User: The target is phospholipase D from the unclassified Microgenomates group.

Target sequence: MIENVNALVTPLPGRAFIGVITNCVREARASIDIIQFEWKWYHHEHNSPIQQLSYEVLQAGRRGVKIQVLLNKENPRHPLTPINKNTIRNLENVGISAKFGPSSPITHAKLWIIDSEITILGSHNLSKRAVSVNDEASVKIISKEVAGEFGRYFETLWNRQ

Starting minibinder: MSYEALKRLTLDEMSDRAQELASQPLTPASAQELRDLIQLFDAKLEEWFRSGAARAAGLSDAESRNIKADSRELMRDFGKVLNQ

Backbone model:
């Protein structure tokens, strides 16, 4: 466990989040590890900010960036299940490694680790309401130490069935 | 699938079937099935929230409203082929 590390920090309140994370994905070179509670795929709303982010994730994969996505799993009667399953399918269709987390415990984190140096975390789900209407807060942290610590946590969750 | 068989599907299964139908050229029969799925999904979604299942699953009222809207939009998105 690390503590009291130096980092460059950018607060991402409300609508400041989506443009910044999209640009980080566009500039990614090596890897992106993603945990999300909800990721909505907007097939027909190409101008949707979330769908623009989703397209940048696809483009990063096409550039050869190693991408791993973990989404919250619920039972088949829960309305979140079809939302996240649809996103997993769209990511897998282009060769991105995406899967559900375990049904228990809940996968409630909203965590992005980019190039082992950028960490983005906070309250933002990947839905139109979360990035434009809801009062949400996230932070961007540039620190290899912080990204390393969360990267080890991601690997623990990724390797749990 | 018959209407009665569709009614027994979970939300997850209804979504899978709707996506399958929307990815193929529509016939009168498959268009009607897709219309039925959208209606049945909405009804089952309303029942899931009305039954108290959302609170049992630990969702706040705000989370419930957001997820409900997102699920409804997903199915309507698959249903856009009916307007073409």
């Amino acid at each position: 466990m690390i503590e009291n590390v130096n980092a460059l920090v950018t607060p991402l309140p409300g609508r400041a989040f989506i443009g910044v994370i999209t640009n980080c994905v566009r500039e990614a070179r090596a890897s992106i590890d993603i945990i999300q509670f909800e990721w909505k795929w907007y097939h027909h709303e190409h101008n949707s900010p979330i769908q623009q982010l989703s397209y940048e994730v696809l483009q990063a994969g096409r550039r050869g960036v190693k991408i791993q996505v973990l989404l919250n799993k619920e039972n088949p009667r829960h309305p979140l299940t079809p939302i996240n399953k649809n996103t997993i399918r769209n990511l897998e269709n282009v060769g991105i490694s995406a899967k559900f987390g375990p049904s228990s415990p809940i996968t409630h984190a909203k965590l992005w680790i980019i190039d082992s140096e950028i960490t983005i975390l906070g309250s933002h789900n990947l839905s139109k309401r979360a990035v434009s209407v809801n009062d949400e807060a996230s932070v961007k942290i540039i620190s290899k130490e912080v990204a390393g610590e969360f990267g080890r946590y991601f690997e623990t969750l990724w390797n749990r069935q | 699938m018959s209407y009665e068989a569709l009614k027994r599907l979970t939300l997850d299964e209804m979504s899978d079937r709707a996506q399958e139908l929307a990815s193929q050229p529509l016939t009168p029969a498959s268009a009607q099935e897709l219309r039925d799925l959208i209606q049945l999904f909405d009804a089952k979604l309303e029942e899931w929230f009305r039954s108290g299942a959302a609170r049992a699953a630990g969702l706040s009222d705000a989370e419930s409203r957001n997820i409900k809207a997102d699920s409804r939009e997903l199915m309507r998105d698959f249903g856009k082929v009916l307007n073409q």

All structures and effects here are computed, and none has experimental confirmation.

The first step changes the binder's T to V at position 10 and D to Q at position 77. T10 rests against the target's P76, and D77 against its H43 and H44. What happens?

Model: The pair is computed to be strongly unfavorable. No reliable binding pose emerges, so there are no new contacts to interpret, and this step alone cannot separate the two substitutions.

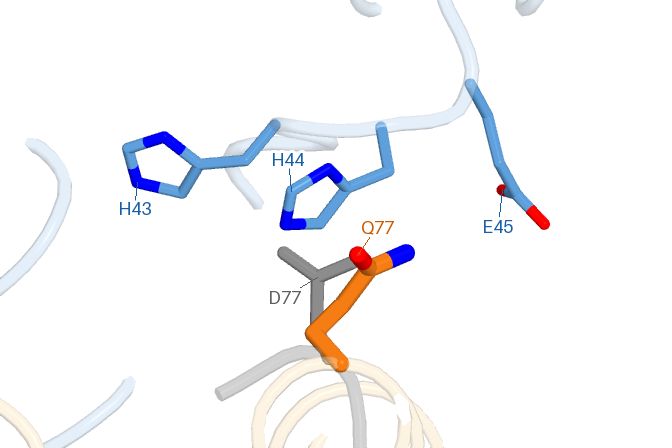
D to Q at position 77, overlaid on the earlier pose near target H43, H44 and E45, with the old side chain gray, the new one orange and target residues blue. In every panel, a dashed line is a polar contact in that particular model; only those that persist from model to model count as bonds in the text.

User: What about D to Q at position 77 alone, beside those same histidines?

Model: That too is computed to be very unfavorable. Q77 hydrogen bonds to the backbone of target W41, H43 and H44 and lies against Y42. The negative charge it gives up may matter more than these bonds, perhaps because the target's K40 is nearby.

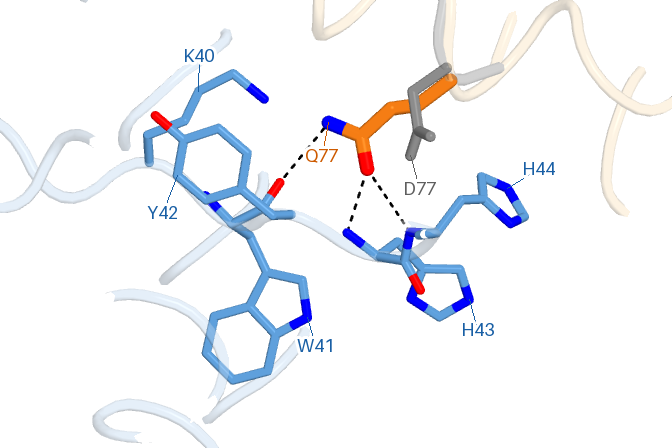
D to Q at position 77, with target residues K40 through H44.

User: In the binder's second helix, S15 touches the target's P82. How does S to R at position 15 fare?

Model: It is computed to be highly unfavorable, and the binder has no dependable placement. A long, positive arginine might crowd P82 or repel the target's K85 and R89, but that is conjecture.

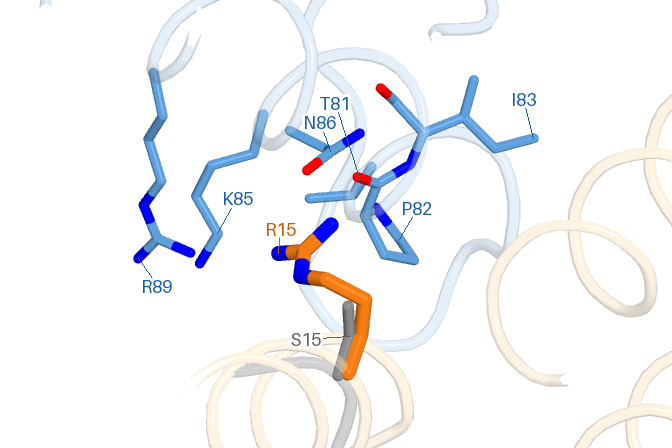
S to R at position 15, overlaid on the earlier pose near target P82, K85 and R89.

User: The next step pairs K to R at position 68 with D to E at position 77, both in the binder's fifth helix. K68 has no consistent target contact, while D77 meets target H43 and H44.

Model: Together they are computed to be favorable, and both enter the best design so far. R68 also lacks a consistent contact, and E77 stays against the histidines. Binder E73 gains contact with target Y42, while binder W48 stops packing against target R77. Glutamate keeps the negative charge with a longer reach, which may help, but neither substitution can be credited separately.

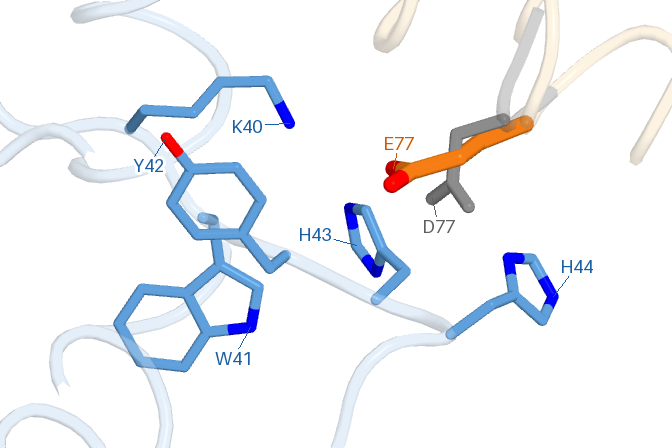
D to E at position 77, with target K40, H43 and H44.

User: In the same helix, N66 lies against the target's R129 and hydrogen bonds to it. What does N to D at position 66 do?

Model: This substitution is computed to be favorable and is carried forward. D66 forms a salt bridge with R129 and a hydrogen bond to target N134, although binder E73 loses its salt bridge to target K128. Aspartate likely suits the site because it complements the arginine's charge with almost no change in shape.

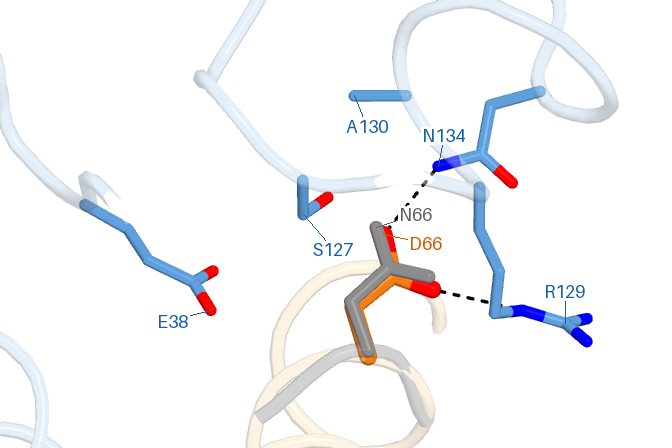
N to D at position 66, with target R129 and N134.

User: And D to Y at position 12? D12 starts the binder's second helix, touches target P76 and T81, shares a backbone hydrogen bond with P76 and forms a salt bridge with K85.

Model: The effect is computed to be sharply unfavorable, so D12 stays. Y12 keeps the backbone bond and touches all three residues, but cannot pair with the charge on K85. Salt bridges from binder D16 to target K85 and binder E77 to target K40 also disappear. Aromatic packing seems a poor replacement for an acid here.

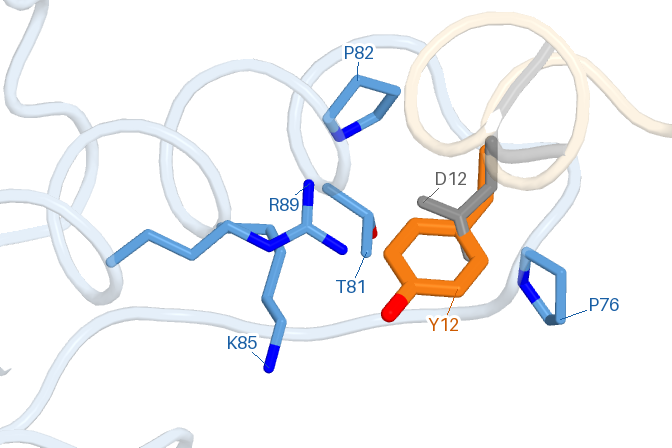
D to Y at position 12, with target P76, T81 and K85.

User: Near the binder's C-terminus, K80 leans on the target's H44. What comes of K to R at position 80?

Model: It is computed to be favorable, and R80 joins the best design so far. Arginine keeps the contact and adds a hydrogen bond to H44, plausibly because its broad guanidinium group offers more ways to donate one. Elsewhere, binder D70 gains contact with target I83, and binder S71 loses a hydrogen bond to the backbone of target P79.

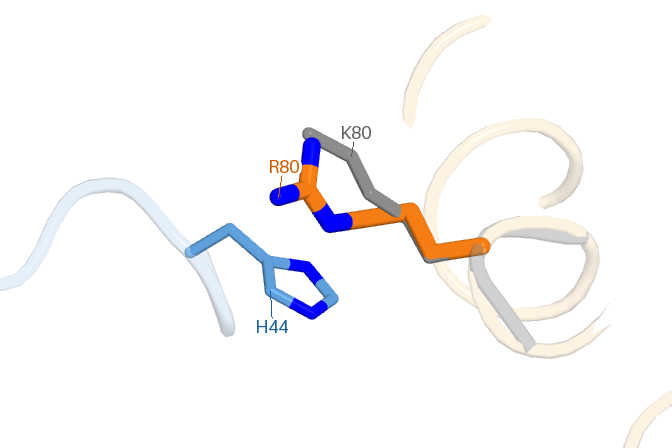
K to R at position 80, with target H44.

User: I67, in the binder's fifth helix, sits against the target's P79 and L80. How about I to V at position 67?

Model: The change is computed to be unfavorable, so isoleucine remains. V67 touches the same residues, but with one carbon fewer it probably fills this hydrophobic patch less well.

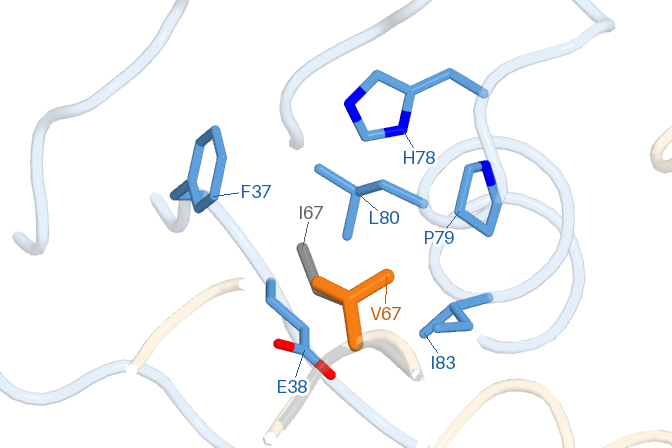
I to V at position 67, with target F37, P79, L80 and I83.

User: Now take W to Q at position 48 with R to L at position 80. W48, in the binder's third helix, covers target H78 and P79 and hydrogen bonds to the backbone of target R77. Binder R80 touches and hydrogen bonds to target H44.

Model: This combination is computed to be heavily unfavorable and is dropped. Q48 keeps the backbone bond but loses the ring's packing, and binder F49 also leaves P79. Binder L80 touches H44 but cannot hydrogen bond through its side chain. Either loss could contribute.

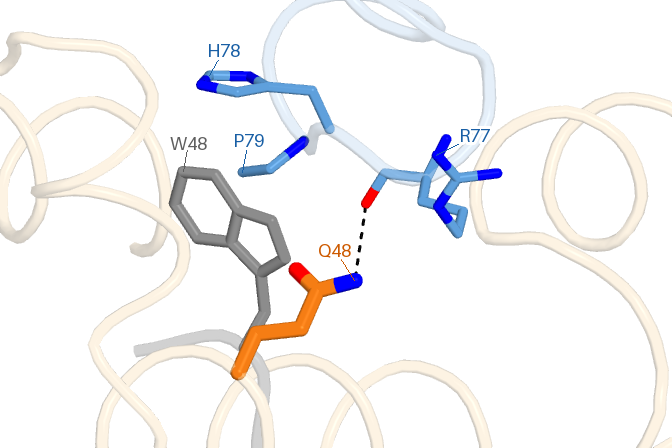
W to Q at position 48, with target R77, H78 and P79.

User: What about I to T at position 67 with F to L at position 78? Binder I67 meets target P79 and L80, while binder F78 only grazes target N86.

Model: They are computed to be very unfavorable together. T67 keeps both neighbors, and binder L78 has no lasting target contact. Hydrogen bonds from binder Q19, W48 and D70 vanish. Threonine's hydroxyl may suit the hydrophobic patch poorly, though the change at 78 could share responsibility.

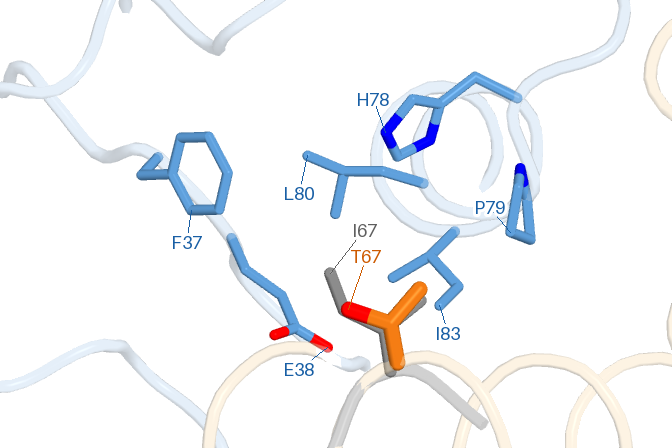
I to T at position 67, with target P79, L80 and I83.

User: L74, also in the binder's fifth helix, nestles against target P82 and N86. What follows from L to A at position 74?

Model: The substitution is computed to be strongly unfavorable. A74 loses both contacts and merely brushes target K40, while binder L59 leaves target F37 and binder I67 leaves target L80. Leucine's bulk probably helps seat this helix on the target.

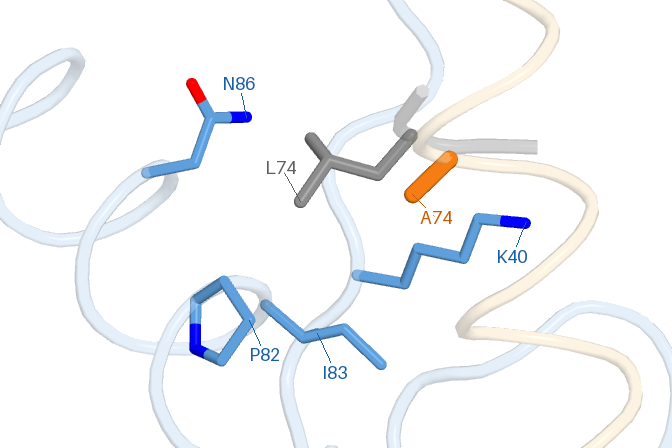
L to A at position 74, with target K40, P82, I83 and N86.

User: Next come Q to D at position 19 and A to E at position 62. Q19, in the binder's second helix, hydrogen bonds to target R89, and A62, in the fifth, scarcely reaches target N134.

Model: The result is computed to be highly unfavorable, and neither is kept. D19 makes a salt bridge with R89, and E62 touches and hydrogen bonds to N134. However, E62 also approaches the target's E136. Repulsion between those acids could outweigh the gains, but the two effects are not separated.

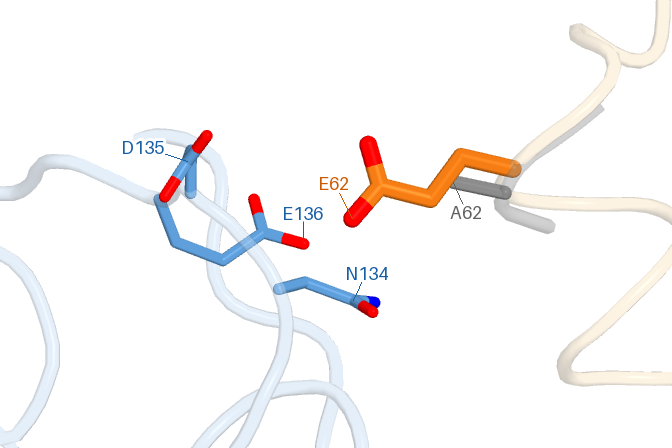
A to E at position 62, with target N134, D135 and E136.

User: The binder's R65 sits near another positive residue, the target's R129. Does R to K at position 65 matter?

Model: It is computed to be about neutral, and R65 stays. K65 now touches R129, but the like charges remain close, which may explain why little changes.

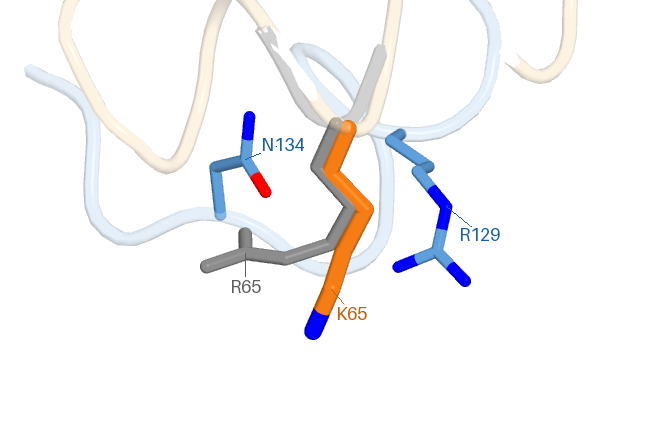
R to K at position 65, with target R129 and N134.

User: How about Q to R at position 19 with L to M at position 59? Q19 hydrogen bonds to target R89, and L59, in a binder loop, rests on target F37.

Model: This step is computed to be sharply unfavorable. R19 hydrogen bonds to target N86 but puts its positive charge against R89. M59 leaves F37 and only skims target H78. Repulsion and lost packing are both plausible causes.

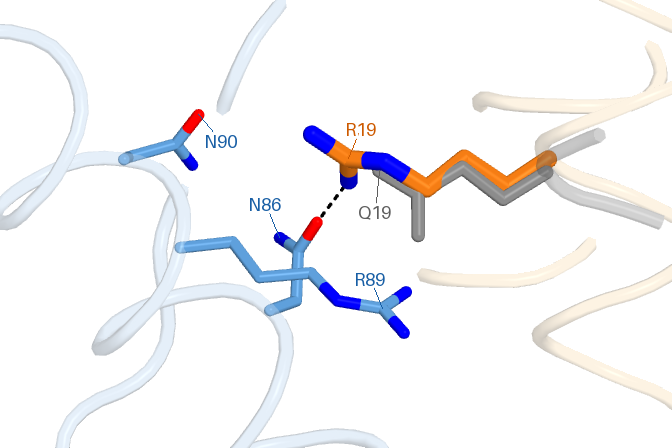
Q to R at position 19, with target N86, R89 and N90.

User: And L to V at position 59 alone, at that contact with target F37?

Model: It is computed to be very unfavorable. V59 makes only glancing contact with target F37 and H78, and binder W48 loses its hydrogen bond to the backbone of target R77, as in the previous step. A new salt bridge from binder E63 to target K110 apparently cannot compensate. Leucine's particular shape seems to suit F37.

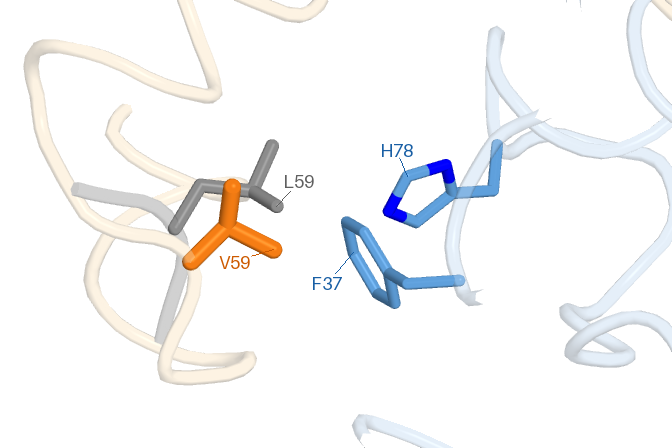
L to V at position 59, with target F37 and H78.

User: What happens with I to L at position 67, where the binder meets target P79 and L80?

Model: The swap is computed to be heavily unfavorable. L67 keeps both contacts, but binder L59 leaves target F37, and hydrogen bonds from binder E63 to target H108 and binder D70 to target Y42 are lost, despite gains farther along the helix. Leucine and isoleucine are the same size, so branching probably matters too.

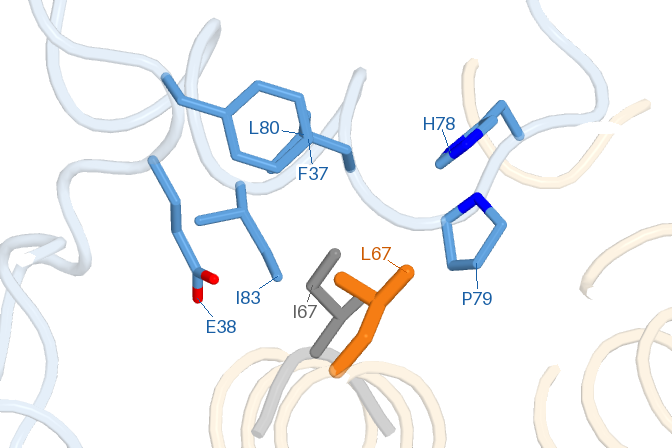
I to L at position 67, with target F37, P79, L80 and I83.

User: Consider D to L at position 66 with I to T at position 67. Binder D66 pairs with target R129 and hydrogen bonds to N134, while binder I67 lies on target P79 and L80.

Model: The pair is computed to be strongly unfavorable, and the binder adopts a different pose. L66 has no consistent target contact, and T67 now touches target H43. Removing a salt bridge and a hydrophobic anchor together may unseat the helix.

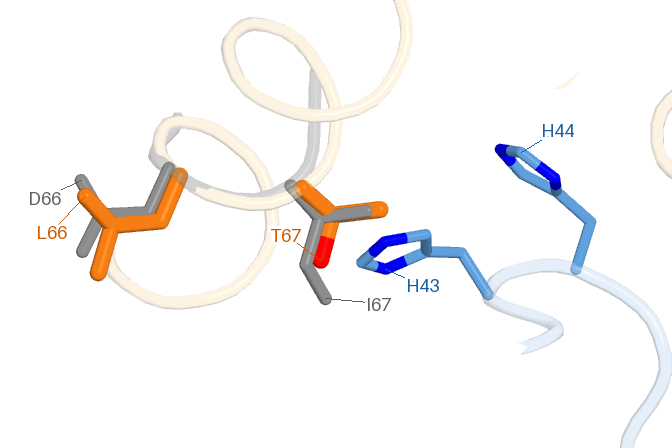
I to T at position 67 and D to L at position 66, with the old binder overlaid on the new pose near target H43 and H44.

User: Which design is best overall?

Model: It combines N to D at position 66, K to R at position 68, D to E at position 77 and K to R at position 80. It is computed to be far more favorable than the start, with a confidently predicted interface.

Final sequence: MSYEALKRLTLDEMSDRAQELASQPLTPASAQELRDLIQLFDAKLEEWFRSGAARAAGLSDAESRDIRADSRELMREFGRVLNQ

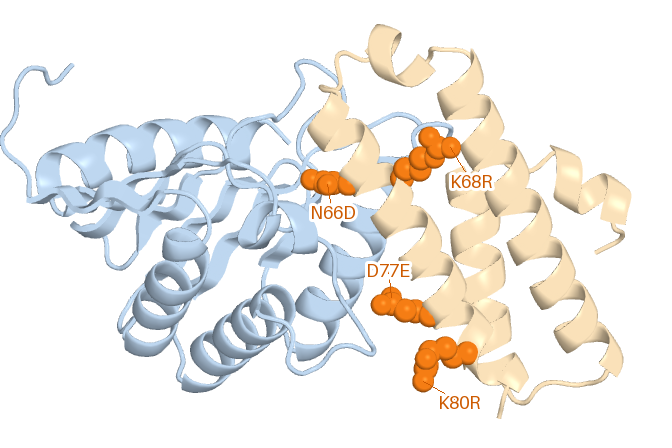
The whole final complex, with the target pale blue, the binder pale orange and the side chains that differ from the start as orange spheres.

User: What does this target want from a binder?

Model: The predictions favor closely fitted hydrophobic side chains at the center: isoleucine at binder position 67 against target P79 and L80, leucine at 59 against F37, and leucine at 74 against P82 and N86. Binder L11, L45, W48 and F49 also surround target P79, though only W48 is varied, and never alone.

Around that center, they favor acids facing the target's positive residues: aspartate at 12 for K85, aspartate at 66 for R129, and an acid at 77, where the final glutamate pairs with K40 beside H43 and H44. Arginine at 80 supplies a hydrogen bond to target H44, and position 65 accepts arginine or lysine.

They argue against shrinking or reshaping the hydrophobic anchors, neutralizing the acids at 12 and 77, and putting arginine at 15. Paired substitutions also suggest, less firmly, avoiding like charges beside target R89 and E136.